Designing an antibody Fv against a phosphopantetheine attachment site

The target is a phosphopantetheine attachment site from Bacillaceae.

Target sequence: MESTKHKILSLLSSEHSGVFPIEQIQEHLTLFEIGFDSVRYMEFIVLVEEMLNIEYPDNLLDIDSSMTVREIISTVLTVDV

Starting Fv, numbered sequentially along each chain: VH: QVQLKESGPGLVAPSQSLSITCTVSGFSLTSYEINWVRQPPEKGLEWLGMIDDDGIKDYNSALKSRLSITKDNSKSQVFLKMNSLQTDDTARYYCAMAPTGGGLLYWGQGTLVTVSA VL: NIMMTQSPSSLAVSAGEKVTMSCKSSQSLLNLDYNKEFLAWYQQKPGQSPKLLIYWASTRFSGVPDRFTGSGSGTDFTLTINSVQTEDLAVYYCHQLQPPSTFGGGTKLEIK

This is the structural model for those sequences.
Amino acid sequence: MESTKHKILSLLSSEHSGVFPIEQIQEHLTLFEIGFDSVRYMEFIVLVEEMLNIEYPDNLLDIDSSMTVREIISTVLTVDV
Amino acid sequence: QVQLKESGPGLVAPSQSLSITCTVSGFSLTSYEINWVRQPPEKGLEWLGMIDDDGIKDYNSALKSRLSITKDNSKSQVFLKMNSLQTDDTARYYCAMAPTGGGLLYWGQGTLVTVSA
Amino acid sequence: NIMMTQSPSSLAVSAGEKVTMSCKSSQSLLNLDYNKEFLAWYQQKPGQSPKLLIYWASTRFSGVPDRFTGSGSGTDFTLTINSVQTEDLAVYYCHQLQPPSTFGGGTKLEIK
């Protein structure tokens, strides 16, 4: 069974909202380093909301230069519960 | 509907081993880590160790030689084993779940373990 | 191991008062992989399991009232309760999240 972490990485990949294949998405990279901007980030959020059937908190809708893939994984896992 | 429940022996004689099972529901052990924490009566919290979503383990350095944490993802169970118990190991033992890099989001009710001759 | 020191060990206040409590670590809690302070706060009411209040030093967990505010960075952290309620009677623990993780000794809050 596919883990929620793997599903999140898939949504960040070129298969969905991102620029790079899933194999190139390393957890220590920032969202900017994997080619995200505010438009791609909002698309990712919509996909997460659909996948997990949740509403993402309003205070987490803005992207900034320090956001890493690790932070995003942990945030989504925290919101999912 | 996140739930964690510890099940342990209650009373253990000194020098014996402790085995506690944490049974979880409402989340997958392939997505979250489980931490073990104990609390002696009238005292504070002490972290014992953890097993992450990939099965990687880490332990309290002072207790590491006596601890073993394992899990069975398909049964939604995590196991704590602690060897060579003494009376100062008397405590309430908790399991708690966290995302990697996050806080302990949900805790079980804990199970009291009394070490007495 | 990272040492965690909480102060004061206990305090008593009237309902409606503002309370601050301190947590200090022996080394920086900034995690560069997350770019977050790896510090959490828990509330433990009498007879209950701990409950998460704050993670990453200042982020409130879901359902935690706005009166609870976490702040600080590096080695110095503070939990503030803006207007203490009678149900806030508890012991509060800080927790550093870098494995192997460690808890502070706790601050007991009593309501007059």

However plausible they seem, all structures and binding effects here are computed predictions, not measurements.

Variant 1. Will heavy Thr100Pro and light Tyr55Asn let the binder engage the target more strongly? Result: Yes, predicted binding is stronger. In CDR-H3, heavy Pro100 keeps the backbone hydrogen bond to target Ser74 and adds packing against target Leu77, a natural partner for its nonpolar ring. The light framework replacement gives up contact with target Thr78. Their separate effects are unknown, and both enter the reference, the best design so far.

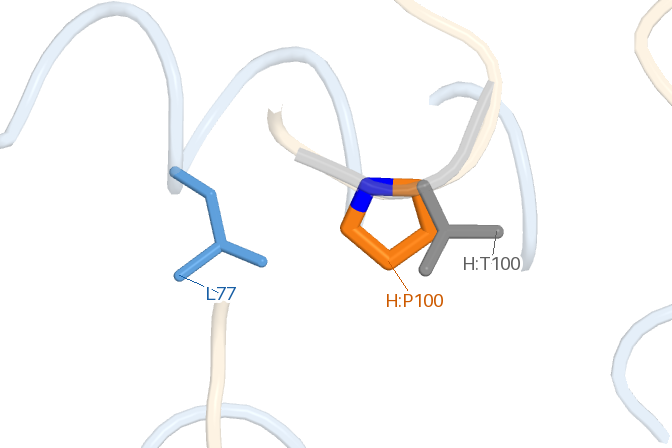
Heavy Thr100Pro beside target Leu77, with the old side chain gray, the new one orange and the target residue blue. Each close-up shows one of several predicted models, with close polar atoms joined by dashes; the text goes by what most predictions agree on, which may be fewer bonds.

Variant 2. May I ask whether heavy Gly102Leu loosens the binder's hold? Result: Yes, the modelled hold is probably reduced. Glycine at this CDR-H3 position only grazes target Ser74, whereas leucine rests against it. Other packing appears nearby, but heavy Pro100 loses target Leu77, and heavy Asp53 loses a salt bridge to target Lys5. The added bulk may unsettle the loop. The reference stays.

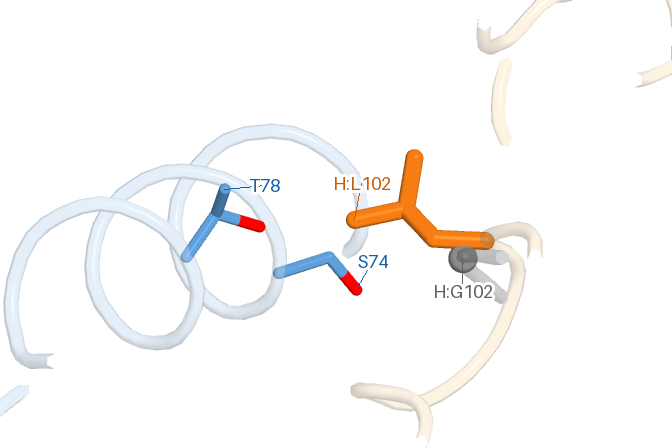
Heavy Gly102Leu with target Ser74 and Thr78.

Variant 3. Should we expect heavy Ser31Gly to boost binding? Result: No, expect a steep decline. Heavy Ser31, in CDR-H1, hydrogen-bonds to the backbone of target Thr4. Glycine has no hydroxyl and makes a loop more flexible, either of which could matter, but the variant yields no reliable bound structure to inspect. Serine remains.

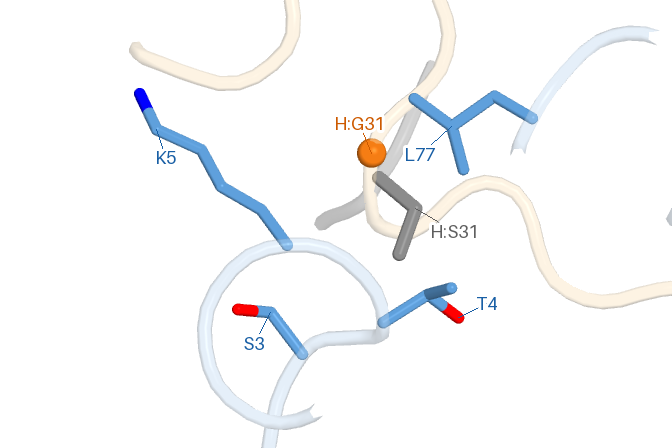
Heavy Ser31Gly near target Ser3, Thr4, Lys5 and Leu77.

Variant 4. How would you rate heavy Ser31Trp: helps, hurts or neutral? Result: It hurts predicted binding badly. A large ring takes the place of the small side chain at target Thr4, and the binder can no longer be placed with confidence. Crowding or loss of the hydrogen bond is a plausible cause. The reference is unchanged.

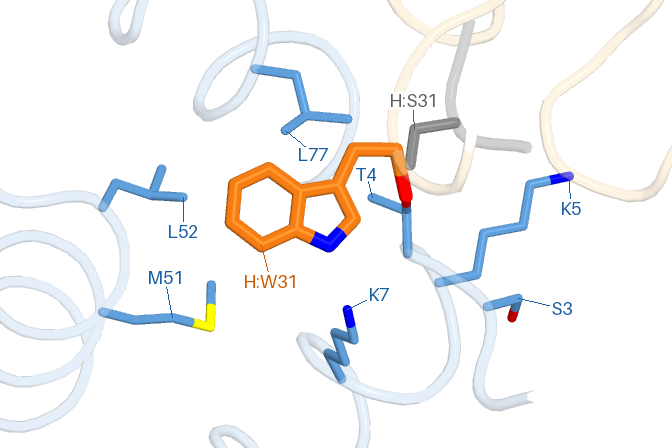
Heavy Ser31Trp among target residues including Thr4, Lys7, Met51 and Leu77.

Variant 5. Before heavy Gly102Ala goes on an order sheet, does it hurt binding? Result: No, it is predicted to help. Like glycine, alanine hardly reaches target Ser74. Elsewhere, heavy Met97 now meets target Val81 and heavy Pro99 meets target Thr78, while the salt bridge from heavy Asp53 to target Lys5 disappears. Leucine brings these same changes, but alanine also preserves the contact between heavy Pro100 and target Leu77. Perhaps a methyl group settles the loop without crowding it. This becomes the reference.

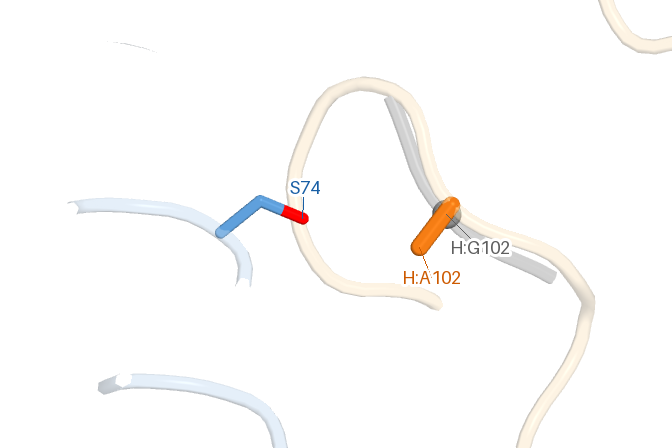
Heavy Gly102Ala next to target Ser74.

Variant 6. Is binding preserved with heavy Ser31Asp? Result: Preserved and improved, by prediction. In the current reference, heavy Ser31 only brushes target Thr4 and Leu77. Aspartate packs against target Thr4 and hydrogen-bonds to both its backbone and its side chain. A carboxylate is a good acceptor for the exposed amides at the start of a helix, which may explain the fit. Heavy Asp31 joins the reference.

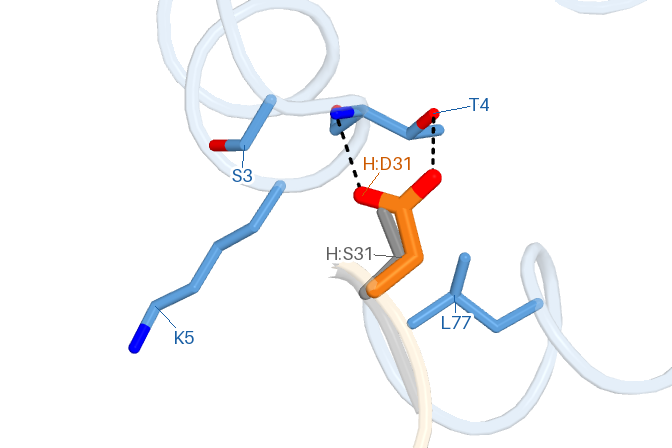
Heavy Ser31Asp with target Ser3, Thr4, Lys5 and Leu77.

Variant 7. Will heavy Tyr32Trp make the binder engage more strongly? Result: No, modelled engagement is far weaker. This CDR-H1 tyrosine does two jobs, hydrogen-bonding to the backbone of target Leu77 and packing against target Leu77 and Val81. Tryptophan is larger and lacks the hydroxyl, so it may fit poorly, though no dependable complex emerges to show this. Tyrosine stays.

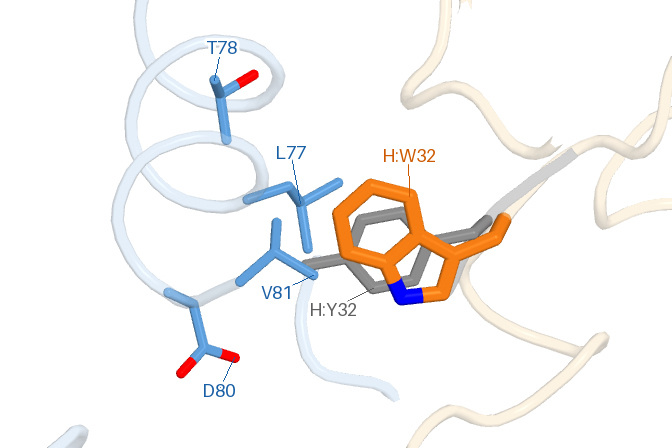
Heavy Tyr32Trp beside target Leu77, Thr78, Asp80 and Val81.

Variant 8. Might I ask whether heavy Asp31Ser with light Leu97Gly reduces the hold on the target? Result: Yes, the predicted hold is greatly reduced. Returning to serine forfeits the hydrogen bonds to target Thr4, consistent with variant 6. Light position 97, in CDR-L3, has no lasting target contact with either residue, yet light Tyr34 loses target Glu71 and light Asn35 loses target Ser66. Glycine may act indirectly, but its share is uncertain. Neither replacement is kept.

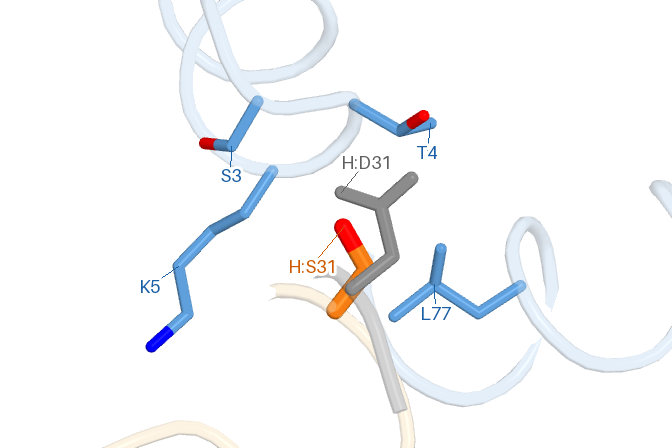
Heavy Asp31Ser near target Ser3, Thr4, Lys5 and Leu77.

Variant 9. Should we expect a boost from light Tyr34Gln and light Asn35Thr? Result: No, expect a large decline. In CDR-L1, tyrosine lies against target Arg70 and Glu71, whereas glutamine merely skims the latter. Threonine trades a hydrogen bond to target Ser66 for new ones to target Glu71. Neighbouring light Asp33 also loses its bond to target Thr68 and its packing against target Arg70. The new polar contacts apparently cannot repay these losses, and the reference stands.

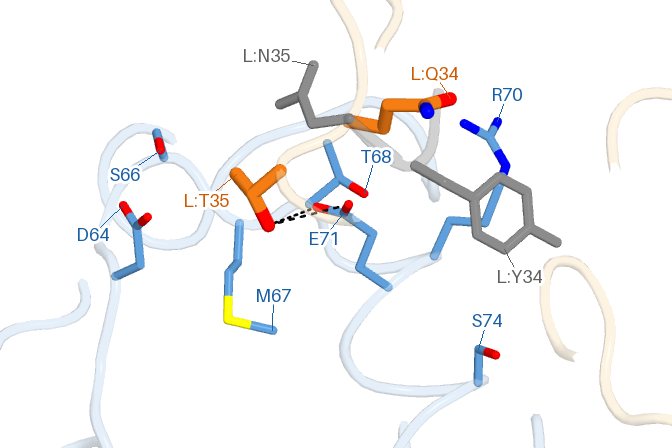
Light Tyr34Gln and Asn35Thr with target residues including Ser66, Thr68, Arg70 and Glu71.

Variant 10. Is heavy Pro100Ser helpful, harmful or neutral? Result: Very harmful to computed binding. Serine retains the backbone hydrogen bond to target Ser74 but loses the packing against target Leu77, and some CDR-L1 packing goes too. This single replacement shows that proline matters, probably through its nonpolar ring, its stiffening of the loop, or both. Proline is retained.

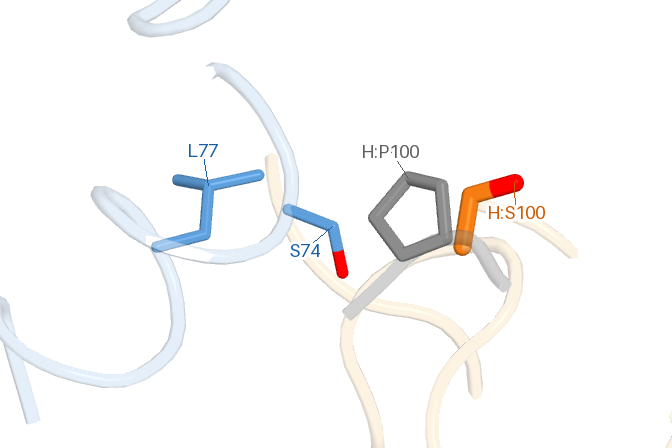
Heavy Pro100Ser beside target Ser74 and Leu77.

Variant 11. Before we order heavy Leu105Glu with light Phe61Leu, does the pair hurt binding? Result: Yes, predicted binding suffers severely. Heavy Leu105 in CDR-H3 and light Phe61 in CDR-L2 both press against target Thr78. The charged glutamate scarcely touches it, and the smaller leucine makes no stable contact. New salt bridges from heavy Asp53 and Asp54 to target Lys5 seem a poor substitute for that nonpolar cover. Both replacements are dropped.

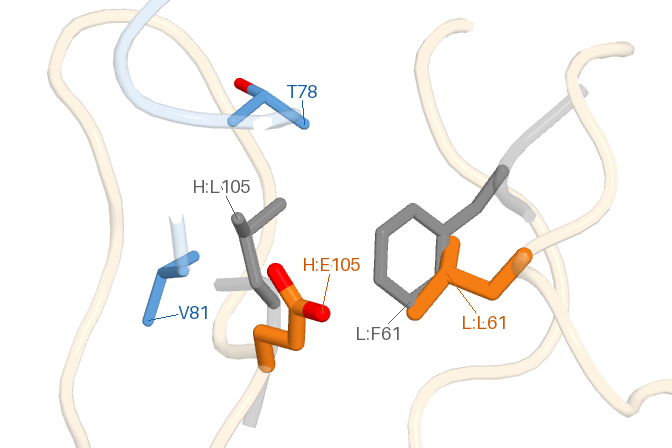
Heavy Leu105Glu and light Phe61Leu with target Thr78 and Val81.

Variant 12. Is binding preserved in the heavy Tyr32Leu variant? Result: No, it is predicted to fall sharply. Leucine still packs against target Leu77, but loses the hydrogen bond to that residue's backbone and the contact with target Val81. Taken with the tryptophan variant, this suggests that hydrophobicity alone cannot replace tyrosine's shape and hydroxyl. The reference holds.

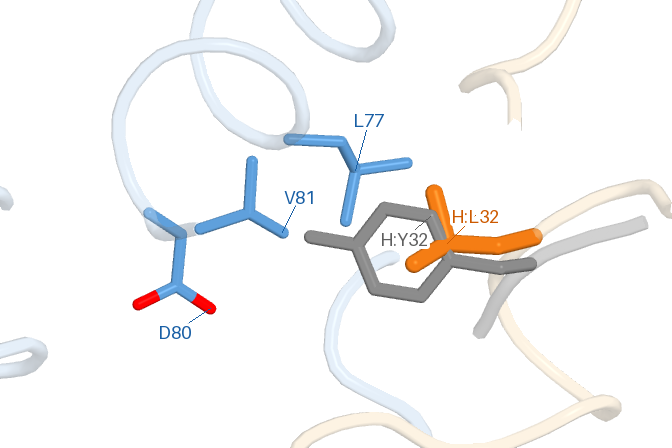
Heavy Tyr32Leu near target Leu77, Asp80 and Val81.

Variant 13. Will heavy Tyr32Met and heavy Pro99Leu strengthen engagement? Result: No, it is much weaker in the prediction. Methionine makes only glancing contact with tyrosine's partners, target Leu77 and Val81. In CDR-H3, leucine keeps proline's contacts with target Leu77 and Thr78 but not Ser74. The binder shifts, and heavy Pro100 loses its hydrogen bond to target Ser74. Either replacement could contribute, and neither is carried forward.

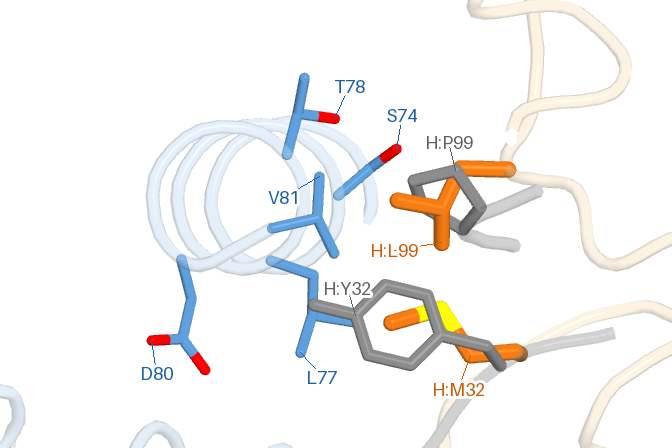
Heavy Tyr32Met and Pro99Leu with target Ser74, Leu77, Thr78, Asp80 and Val81.

Variant 14. If I may ask, do heavy Pro99Leu and light Asp33Thr weaken the binder's grip? Result: Yes, the modelled grip is far weaker. In the reference, heavy Pro99 sits against target Ser74, Leu77 and Thr78, while light Asp33 forms a salt bridge with target Arg70. Leucine relaxes a backbone constraint and threonine removes the charge, but with no trustworthy structure, contacts cannot settle the cause. The reference stays.

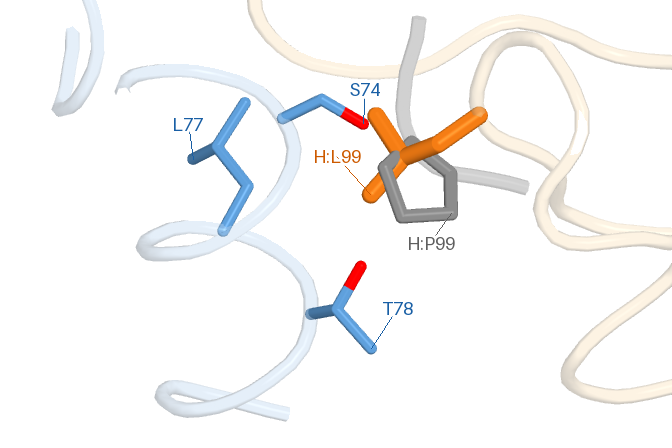
Heavy Pro99Leu beside target Ser74, Leu77 and Thr78.

Variant 15. Should we expect heavy Tyr32Phe and light Tyr34Arg to boost binding? Result: No, expect a large drop. Phenylalanine lacks the hydroxyl needed to bond to the backbone of target Leu77, and arginine puts a positive charge where tyrosine lies against target Arg70 and Glu71. Both a lost bond and repulsion between the arginines are plausible, but the binder's placement is too uncertain to tell. Neither replacement is adopted.

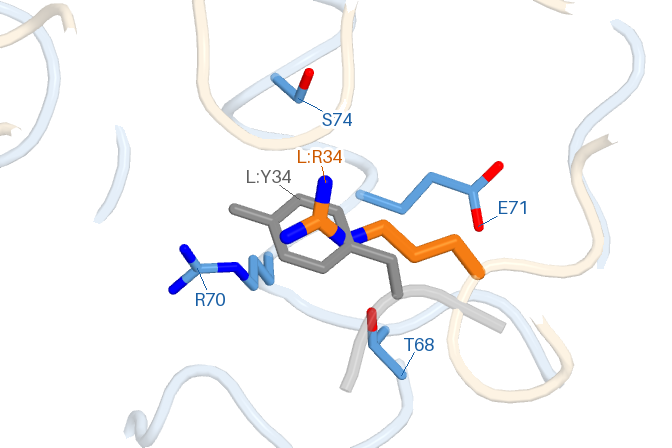
Light Tyr34Arg near target Thr68, Arg70, Glu71 and Ser74.

The best design overall is variant 6, carrying heavy Ser31Asp, Thr100Pro and Gly102Ala with light Tyr55Asn. Its interface is confidently modelled, and its predicted binding is far better than that of the starting Fv.

Final sequence: VH: QVQLKESGPGLVAPSQSLSITCTVSGFSLTDYEINWVRQPPEKGLEWLGMIDDDGIKDYNSALKSRLSITKDNSKSQVFLKMNSLQTDDTARYYCAMAPPGAGLLYWGQGTLVTVSA VL: NIMMTQSPSSLAVSAGEKVTMSCKSSQSLLNLDYNKEFLAWYQQKPGQSPKLLINWASTRFSGVPDRFTGSGSGTDFTLTINSVQTEDLAVYYCHQLQPPSTFGGGTKLEIK

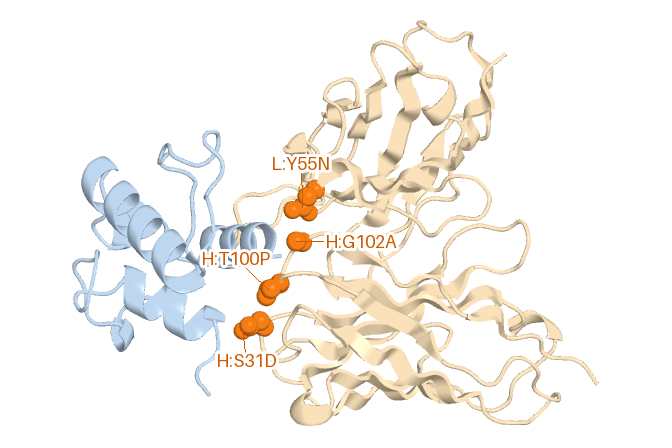
The final complex, with the target pale blue, the binder pale orange and side chains that differ from the start as orange spheres.

What, then, does this target want? The predictions favor close, largely nonpolar packing around target Ser74, Leu77, Thr78 and Val81. Single replacements give the clearest support to tyrosine at heavy 32, proline at heavy 100 and a small alanine at heavy 102, together with a hydrogen-bond-accepting aspartate at heavy 31 for target Thr4.

Paired replacements suggest, less directly, keeping heavy Pro99, heavy Leu105 and light Phe61 around target Thr78, and acidic light Asp33 and aromatic light Tyr34 against target Arg70. Nearby, light Asn35 bonds to target Ser66 and light Lys36 pairs with target Glu71.

The predictions disfavor glycine or tryptophan at heavy 31, the tested substitutes for heavy Tyr32 and, probably, bulk at heavy 102. They also favor keeping the central packing over gaining salt bridges to target Lys5.